Designing a nanobody against acyl carrier protein

How can a binder grip a helical surface where small alanines and oily leucines lie among histidines and long, positively charged arginines? Covering the nonpolar groups is favorable, but burying a charge without a partner is costly. This is the problem posed by a site on acyl carrier protein.

The target sequence is: MNRAQARAAVHLLIRHWLDEPVDFDDQNGLSELGLDRDDIEALLWRLEDRFDLGVLPREEQRALGQLERVDDLVQWLLEKARQNQD

The starting nanobody is: QVQLVESGGGMVQPGGSLRLSCAASGFTFSKYYMSWVRRAPGKGPEWVSVISDKKGWASYADSVEGRFTISRDNAKNTLYLQMNSLKPEDTALYYCARVELIDFKLELYWGQGTQVTVSS

A model of the two together, with the target as the first chain:
């Protein structure tokens, strides 16, 4: 998975989740967009499932504490996809 | 009725430039993310670039970052890819693709493709 694909996945998933057209970019804050911790956890689960990432529960909890902006989610996805390449 | 028709491919020397175009019809072009995807000989598809529906952002594969520029003209229903500093490894069939999320999966609707060949 490359950067173009990862950004598309994250952006389209967030737009779908919010159920209204929201114009945002990678610098927007996740909570600023209206995503609470439960929303972000659900988004992580969707990405983990969709891309078969194999993320351990402890890794997921650490990510939840570090994810603040859209770009953080994109970089997290890229990193986990690299670690899970078979 | 959805149609994506690519053009602008051809043969070019290393270091050269090409500009690809994609004419879109049969759907509301301005409401969709669009992508250029390429398929090199013997390789699977690679997402070269993606652009948002309102040109708010664009993203690129690492291999083309700084050399390729995606753009769109929503008034003309046209997607573009400016390719500079072309390398032999850029040789591929380039497809214009409509991107959407269906059942939490990225789905692509492909055009016919235009051939780009970079060789001496």
């Amino acid at each position: 998975m490359n950067r173009a694909q990862a950004r598309a996945a994250v952006h389209l998933l967030i737009r779908h989740w919010l159920d209204e057209p929201v114009d945002f970019d990678d610098q927007n804050g996740l909570s600023e967009l209206g995503l609470d911790r439960d929303d972000i956890e659900a988004l992580l689960w969707r990405l983990e499932d969709r891309f078969d990432l194999g993320v351990l529960p402890r890794e997921e909890q650490r990510a939840l504490g570090q994810l603040e902006r859209v770009d953080d989610l994109v970089q997290w996805l890229l990193e986990k996809a690299r670690q899970n390449q078979d | 009725q959805v149609q994506l028709v690519e053009s602008g491919g051809g043969m070019v020397q290393p270091g050269g430039s090409l500009r690809l175009s994609c004419a879109a019809s049969g759907f509301t072009f301005s409401k969709y993310y669009m992508s250029w995807v390429r398929r090199a000989p013997g390789k699977g598809p690679e997402w070269v670039s993606v652009i948002s529906d309102k040109k708010g952002w664009a993203s690129y594969a690492d291999s083309v970052e700084g050399r390729f520029t995606i753009s769109r003209d929503n008034a003309k229903n046209t997607l573009y890819l400016q390719m500079n500093s072309l390398k032999p490894e850029d040789t591929a069939l380039y497809y214009c693709a409509r991107v959407e999320l269906i059942d939490f999966k990225l789905e692509l609707y492909w055009g016919q493709g235009t051939q780009v060949t970079v060789s001496s």

Numbering runs sequentially along each chain, without an antibody scheme. Every structure and every verdict on binding here is computed rather than measured.

In the starting model, all three of the nanobody's binding loops, CDR1, CDR2 and CDR3, touch the target, as do its framework residues Trp47 and Asp62. Each change below is made in the binder, on the best design so far, and is judged against that design.

Q: Does combining p.Val50Tyr, p.Ser59Asp and p.Lys105His improve predicted binding?

A: No, it is a regression. Beforehand, Val50 in CDR2 rests against target Ala4 and Ala8, Ser59 in the same loop meets target Ala4 and Arg7, and Lys105 in CDR3 lies along target Arg50. The variant cannot be placed reliably, so the added bulk, the new acid and the lost lysine all remain suspects.

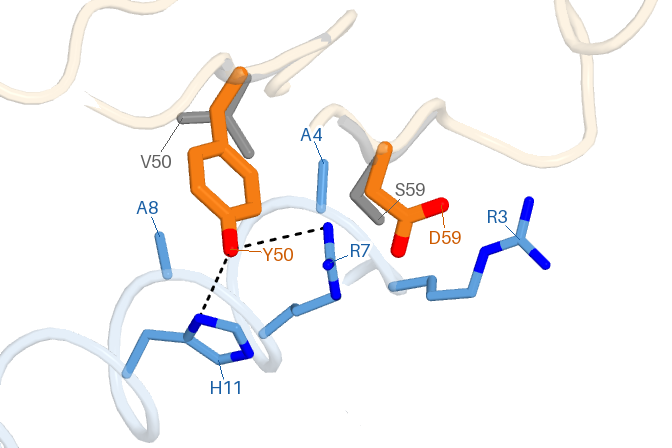
The changes p.Val50Tyr and p.Ser59Asp, with old side chains in gray, new ones in orange, and target residues including Ala4, Arg7 and Ala8 in blue. Here and below, any dashes link polar atoms that lie close in one sampled model; only those that persist from model to model count as bonds in the text.

Q: Is the p.Tyr33Gln design predicted to bind more strongly?

A: No, it is predicted to bind far more weakly. Tyr33 in CDR1 lies against target His11 and Leu12, and with glutamine no convincing complex emerges. Glutamine can form hydrogen bonds, but it probably cannot replace the ring's broad packing surface.

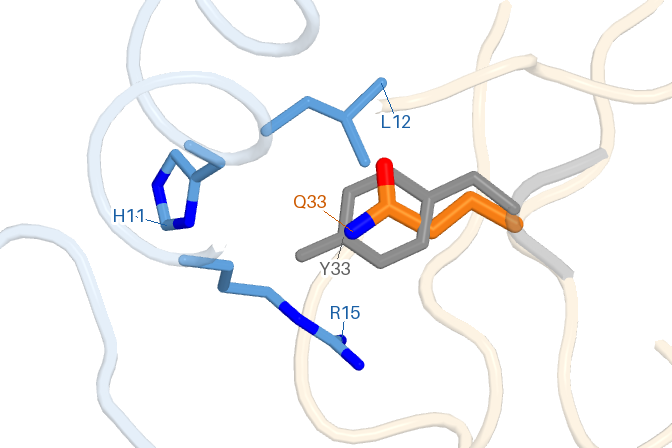
The p.Tyr33Gln change overlaid on the earlier pose, by target His11, Leu12 and Arg15.

Q: Would one expect a design with p.Tyr33Arg, p.Trp57Leu and p.Lys105Arg to bind less well?

A: Yes, much weaker binding is expected. Trp57 in CDR2 ordinarily covers target Arg7 and His11 and hydrogen-bonds to that histidine. This design removes two aromatic side chains and adds positive charge near target Arg15. Either could explain its lack of a dependable pose, and the milder swap at binder position 105 cannot be judged separately.

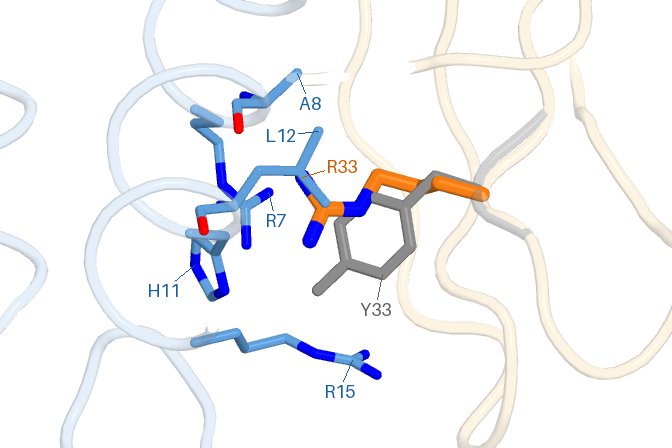
The p.Tyr33Arg change overlaid on the earlier pose, by target His11, Leu12 and Arg15.

Q: If you try p.Val50Trp, what outcome do you anticipate?

A: A steep decline in predicted binding. The binder's valine already reaches target Ala4 and Ala8, whose side chains are just methyl groups, so the helix is close. Tryptophan yields no trustworthy arrangement, plausibly because its double ring does not fit.

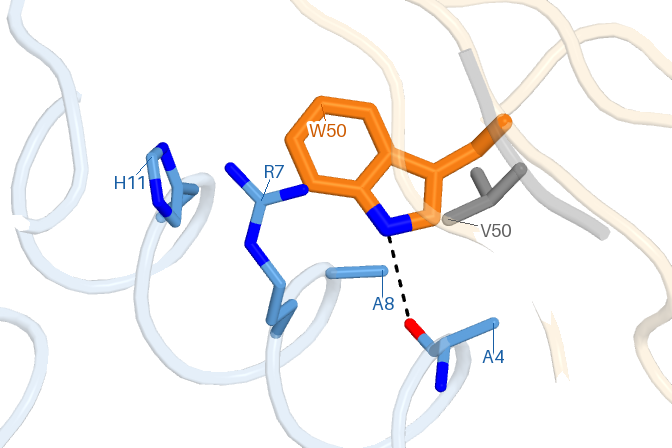
The p.Val50Trp change beside target Ala4, Arg7, Ala8 and His11.

Q: Does p.Ser59Ile represent an improvement in modelled binding?

A: No, a large regression. The binder's small, polar serine sits against target Ala4 and Arg7, whereas the isoleucine design finds no clear position. A branched hydrocarbon may crowd this spot, and it offers the arginine no polar partner.

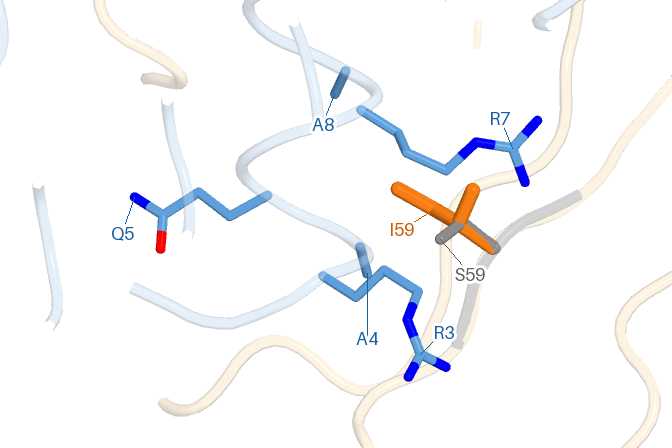
The p.Ser59Ile change overlaid on the earlier pose, by target Ala4 and Arg7.

Q: Are p.Tyr33Gln, p.Ser59Trp and p.Lys105Gln together predicted to strengthen binding?

A: No, predicted binding is far weaker, and the new contacts are uncertain. Losing the tyrosine against target His11 and Leu12 is already harmful alone. That leaves little to conclude about the bulky ring near target Arg7 or the neutral amide near target Arg50.

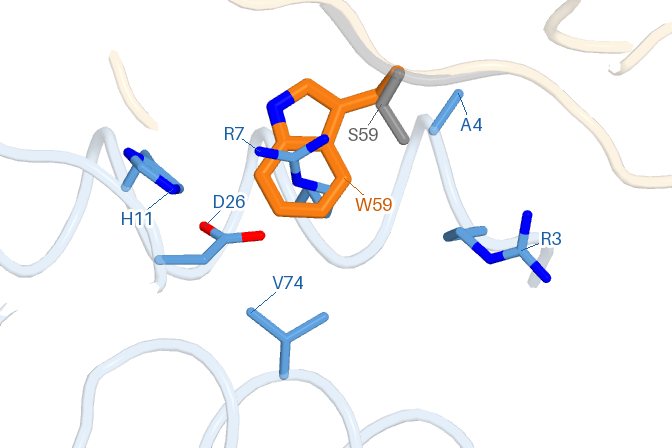
The p.Ser59Trp change overlaid on the earlier pose, by target Arg3, Ala4 and Arg7.

Q: Would one anticipate poorer binding from p.Tyr33Asp, p.Val50Leu and p.Trp57Ser?

A: Yes, far poorer binding is predicted, with no reliable docking. Both binder aromatics that touch target His11 become short polar residues, while the side chain facing the target's alanines grows. Lost packing is a likely cause, though the changes are not separated here.

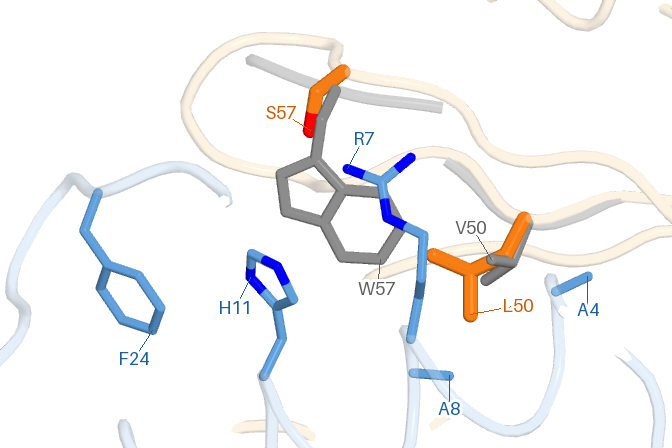
The p.Trp57Ser and p.Val50Leu changes overlaid on the earlier pose, by target Ala4, Arg7, Ala8 and His11.

Q: What would you expect from p.Val50Tyr alone?

A: A sharp decline in computed binding. Valine's fit against target Ala4 and Ala8 gives way to an unresolved complex, again suggesting too little room for a ring. The first design includes this change yet suffers less, which the contacts do not explain.

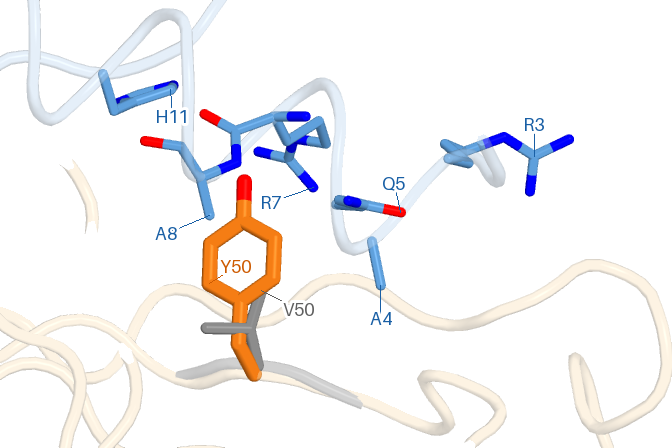
The p.Val50Tyr change overlaid on the earlier pose, by target Ala4, Arg7 and Ala8.

Q: Does combining p.Ala58Thr, p.Phe104Glu and p.Leu106Val improve predicted binding?

A: Yes, it is an improvement. In CDR2, Thr58 keeps alanine's backbone hydrogen bond to target Arg7. In CDR3, Glu104 gives up phenylalanine's packing against target Leu13 and His16 but forms a salt bridge with target Arg46. Binder Val106 retains leucine's contact with target Ala9, adds target Leu12, and makes a backbone hydrogen bond to target Arg50.

Elsewhere, binder Tyr33 gains hydrogen bonds to target His11 and Arg15, and binder Trp47 reaches target Ala8. Binder Val50 and Ser59 stop packing against target Ala4, and binder Trp57 loses its hydrogen bond to target His11. No single change can claim the gain, and all three carry forward in the best design so far.

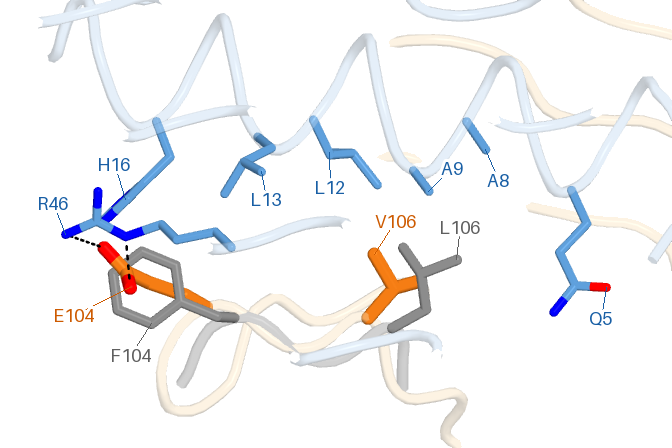
The p.Phe104Glu and p.Leu106Val changes beside target Ala9, Leu12, Leu13, His16 and Arg46.

Q: Is a design adding p.Val50Trp, p.Trp57Tyr and p.Leu101His predicted to bind more strongly?

A: No, it is modelled as binding far more weakly, without a credible pose. Beforehand, binder Val50 touches target Ala8, binder Trp57 spans target Arg7, Ala8, His11 and Asp25, and Leu101 in CDR3 meets target His16. Tryptophan at position 50, damaging by itself in the starting design, may be enough to explain this.

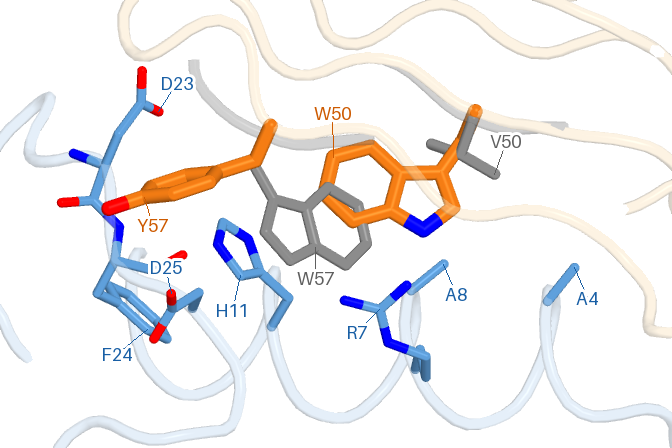
The p.Trp57Tyr and p.Val50Trp changes overlaid on the earlier pose, by target Arg7, Ala8, His11 and Asp25.

Q: Would one expect the p.Glu104Phe design to bind less well?

A: No, one would expect better binding. The salt bridge to target Arg46 goes, but the restored ring nestles against target Leu13, His16, Trp17 and Arg46. Hydrogen bonds also appear from binder Trp57 to target Asp25 and from binder Ser59 to the backbone of target Ala4. Covering this patch seems worth more than pairing one charge, so the earlier gain probably comes from binder Thr58, Val106 or both. This becomes the best design so far.

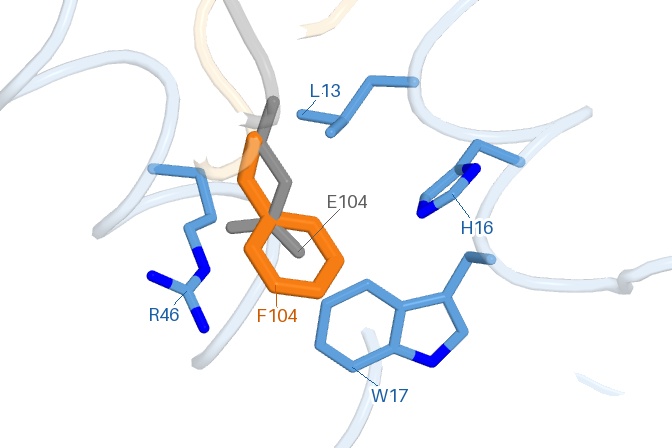
The p.Glu104Phe change beside target Leu13, His16, Trp17 and Arg46.

Q: If you try p.Trp57Ile, what happens to binding?

A: It falls steeply in the prediction, and no secure placement remains. Isoleucine is probably too small to cover target Arg7, Ala8 and His11 as tryptophan does, and its side chain cannot hydrogen-bond to target Asp25.

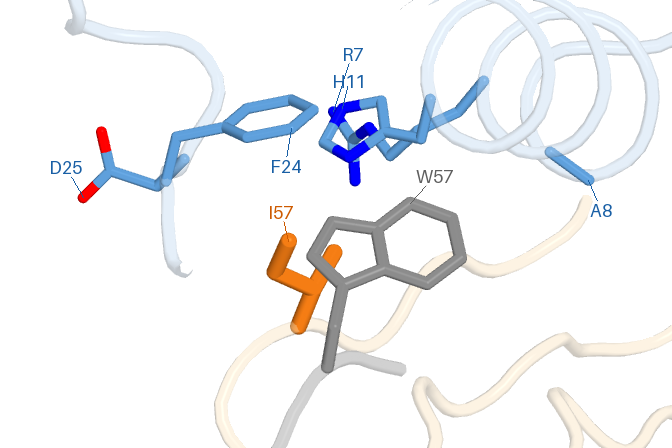
The p.Trp57Ile change beside target Arg7, Ala8, His11 and Asp25.

Q: Does p.Val50Leu represent an improvement in computed binding?

A: No, a large regression. The binder's valine touches target Ala8, and leucine, just one carbon larger and branched differently, leaves the complex ill defined. Since both are hydrophobic, size and shape appear to matter most here.

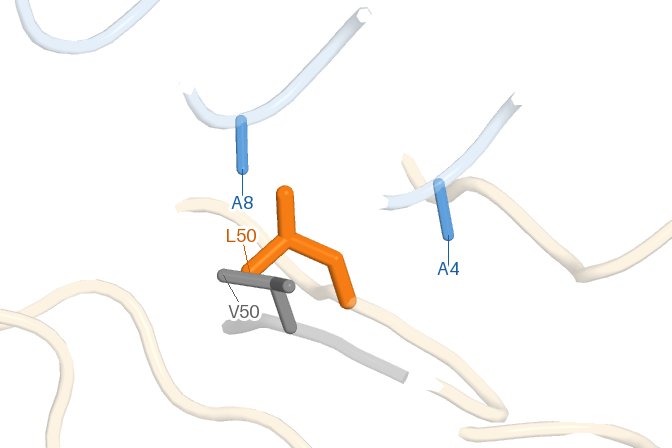
The p.Val50Leu change beside target Ala4 and Ala8.

Q: Is the p.Thr58Ile design predicted to bind more strongly?

A: Yes, stronger binding is predicted, and the change is kept. The backbone hydrogen bond to target Arg7 persists, while binder Ser59 loses its bond to the backbone of target Ala4. Isoleucine adds no target contact, so the contacts do not account for the gain.

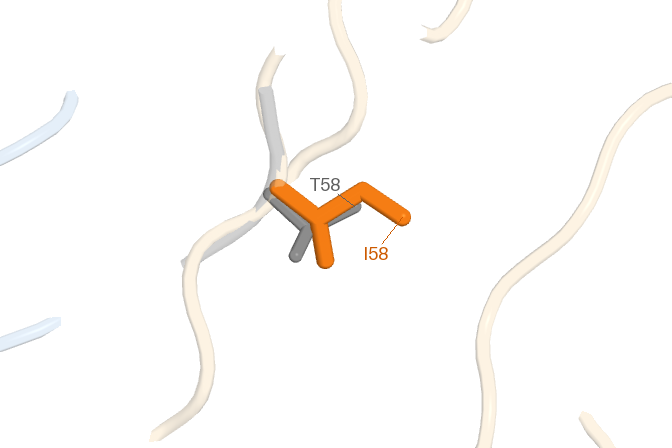
The p.Thr58Ile change, with no target residue close enough to draw.

Q: Would one anticipate weaker binding with p.Ser59Arg?

A: Yes, much weaker binding is predicted. Binder Ser59 now touches and hydrogen-bonds to target Arg7, while the arginine design has no well-supported pose. A long cation near target Arg3 and Arg7 may bring both crowding and repulsion.

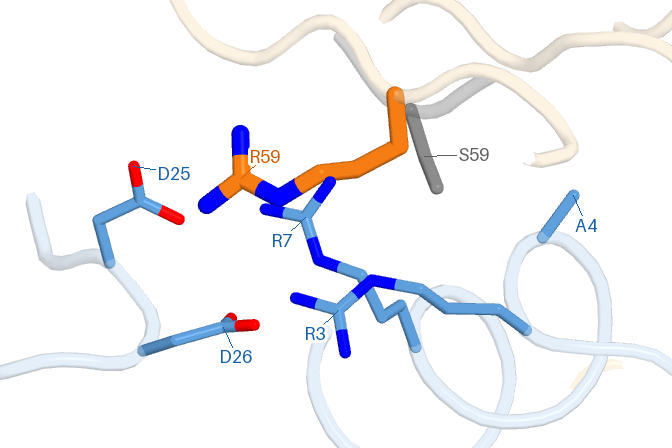
The p.Ser59Arg change overlaid on the earlier pose, by target Arg3, Arg7 and Asp25.

Q: What outcome would you anticipate from p.Trp57Leu?

A: A large decline in predicted binding. Leucine still meets target Arg7 and His11 but loses tryptophan's contact with target Ala8 and its bond to target Asp25. Binder Tyr33 also loses its hydrogen bonds, and binder Lys105 its salt bridge to target Asp49. Binder Trp47 and Val50 gain contact with target Ala4, and binder Lys54 bonds to the backbone of target Pro21, apparently without making up the loss.

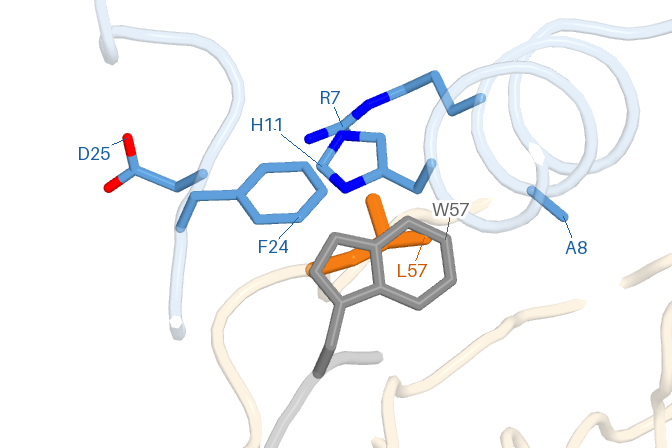
The p.Trp57Leu change beside target Arg7, Ala8, His11 and Asp25.

The best design overall differs from the start by p.Ala58Ile and p.Leu106Val. It is predicted to bind far better, with moderate confidence in the modelled interface.

Its sequence is: QVQLVESGGGMVQPGGSLRLSCAASGFTFSKYYMSWVRRAPGKGPEWVSVISDKKGWISYADSVEGRFTISRDNAKNTLYLQMNSLKPEDTALYYCARVELIDFKVELYWGQGTQVTVSS

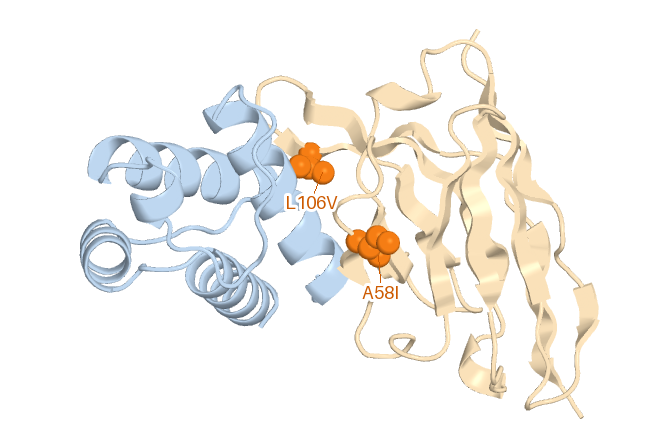
The final complex, with the target in pale blue, the binder in pale orange, and side chains that differ from the start as orange spheres.

The predictions favor aromatic side chains spread along this target: binder Tyr33 against target His11, Leu12 and Arg15, binder Trp57 across target Arg7, Ala8 and His11, and binder Phe104 over target Leu13, His16 and Arg46. They favor compact binder residues where the helix comes close, namely Val50 and Ser59, and they prefer the design carrying Ile58 and Val106, both of which make backbone hydrogen bonds. Salt bridges from binder Asp53, Lys105 and Glu107 to target Arg15, Asp49 and Arg50, respectively, complete the model, though none is tested alone. The predictions argue against enlarging binder positions 50 or 59, stripping the rings from 33 or 57, or trading the ring at 104 for a salt bridge.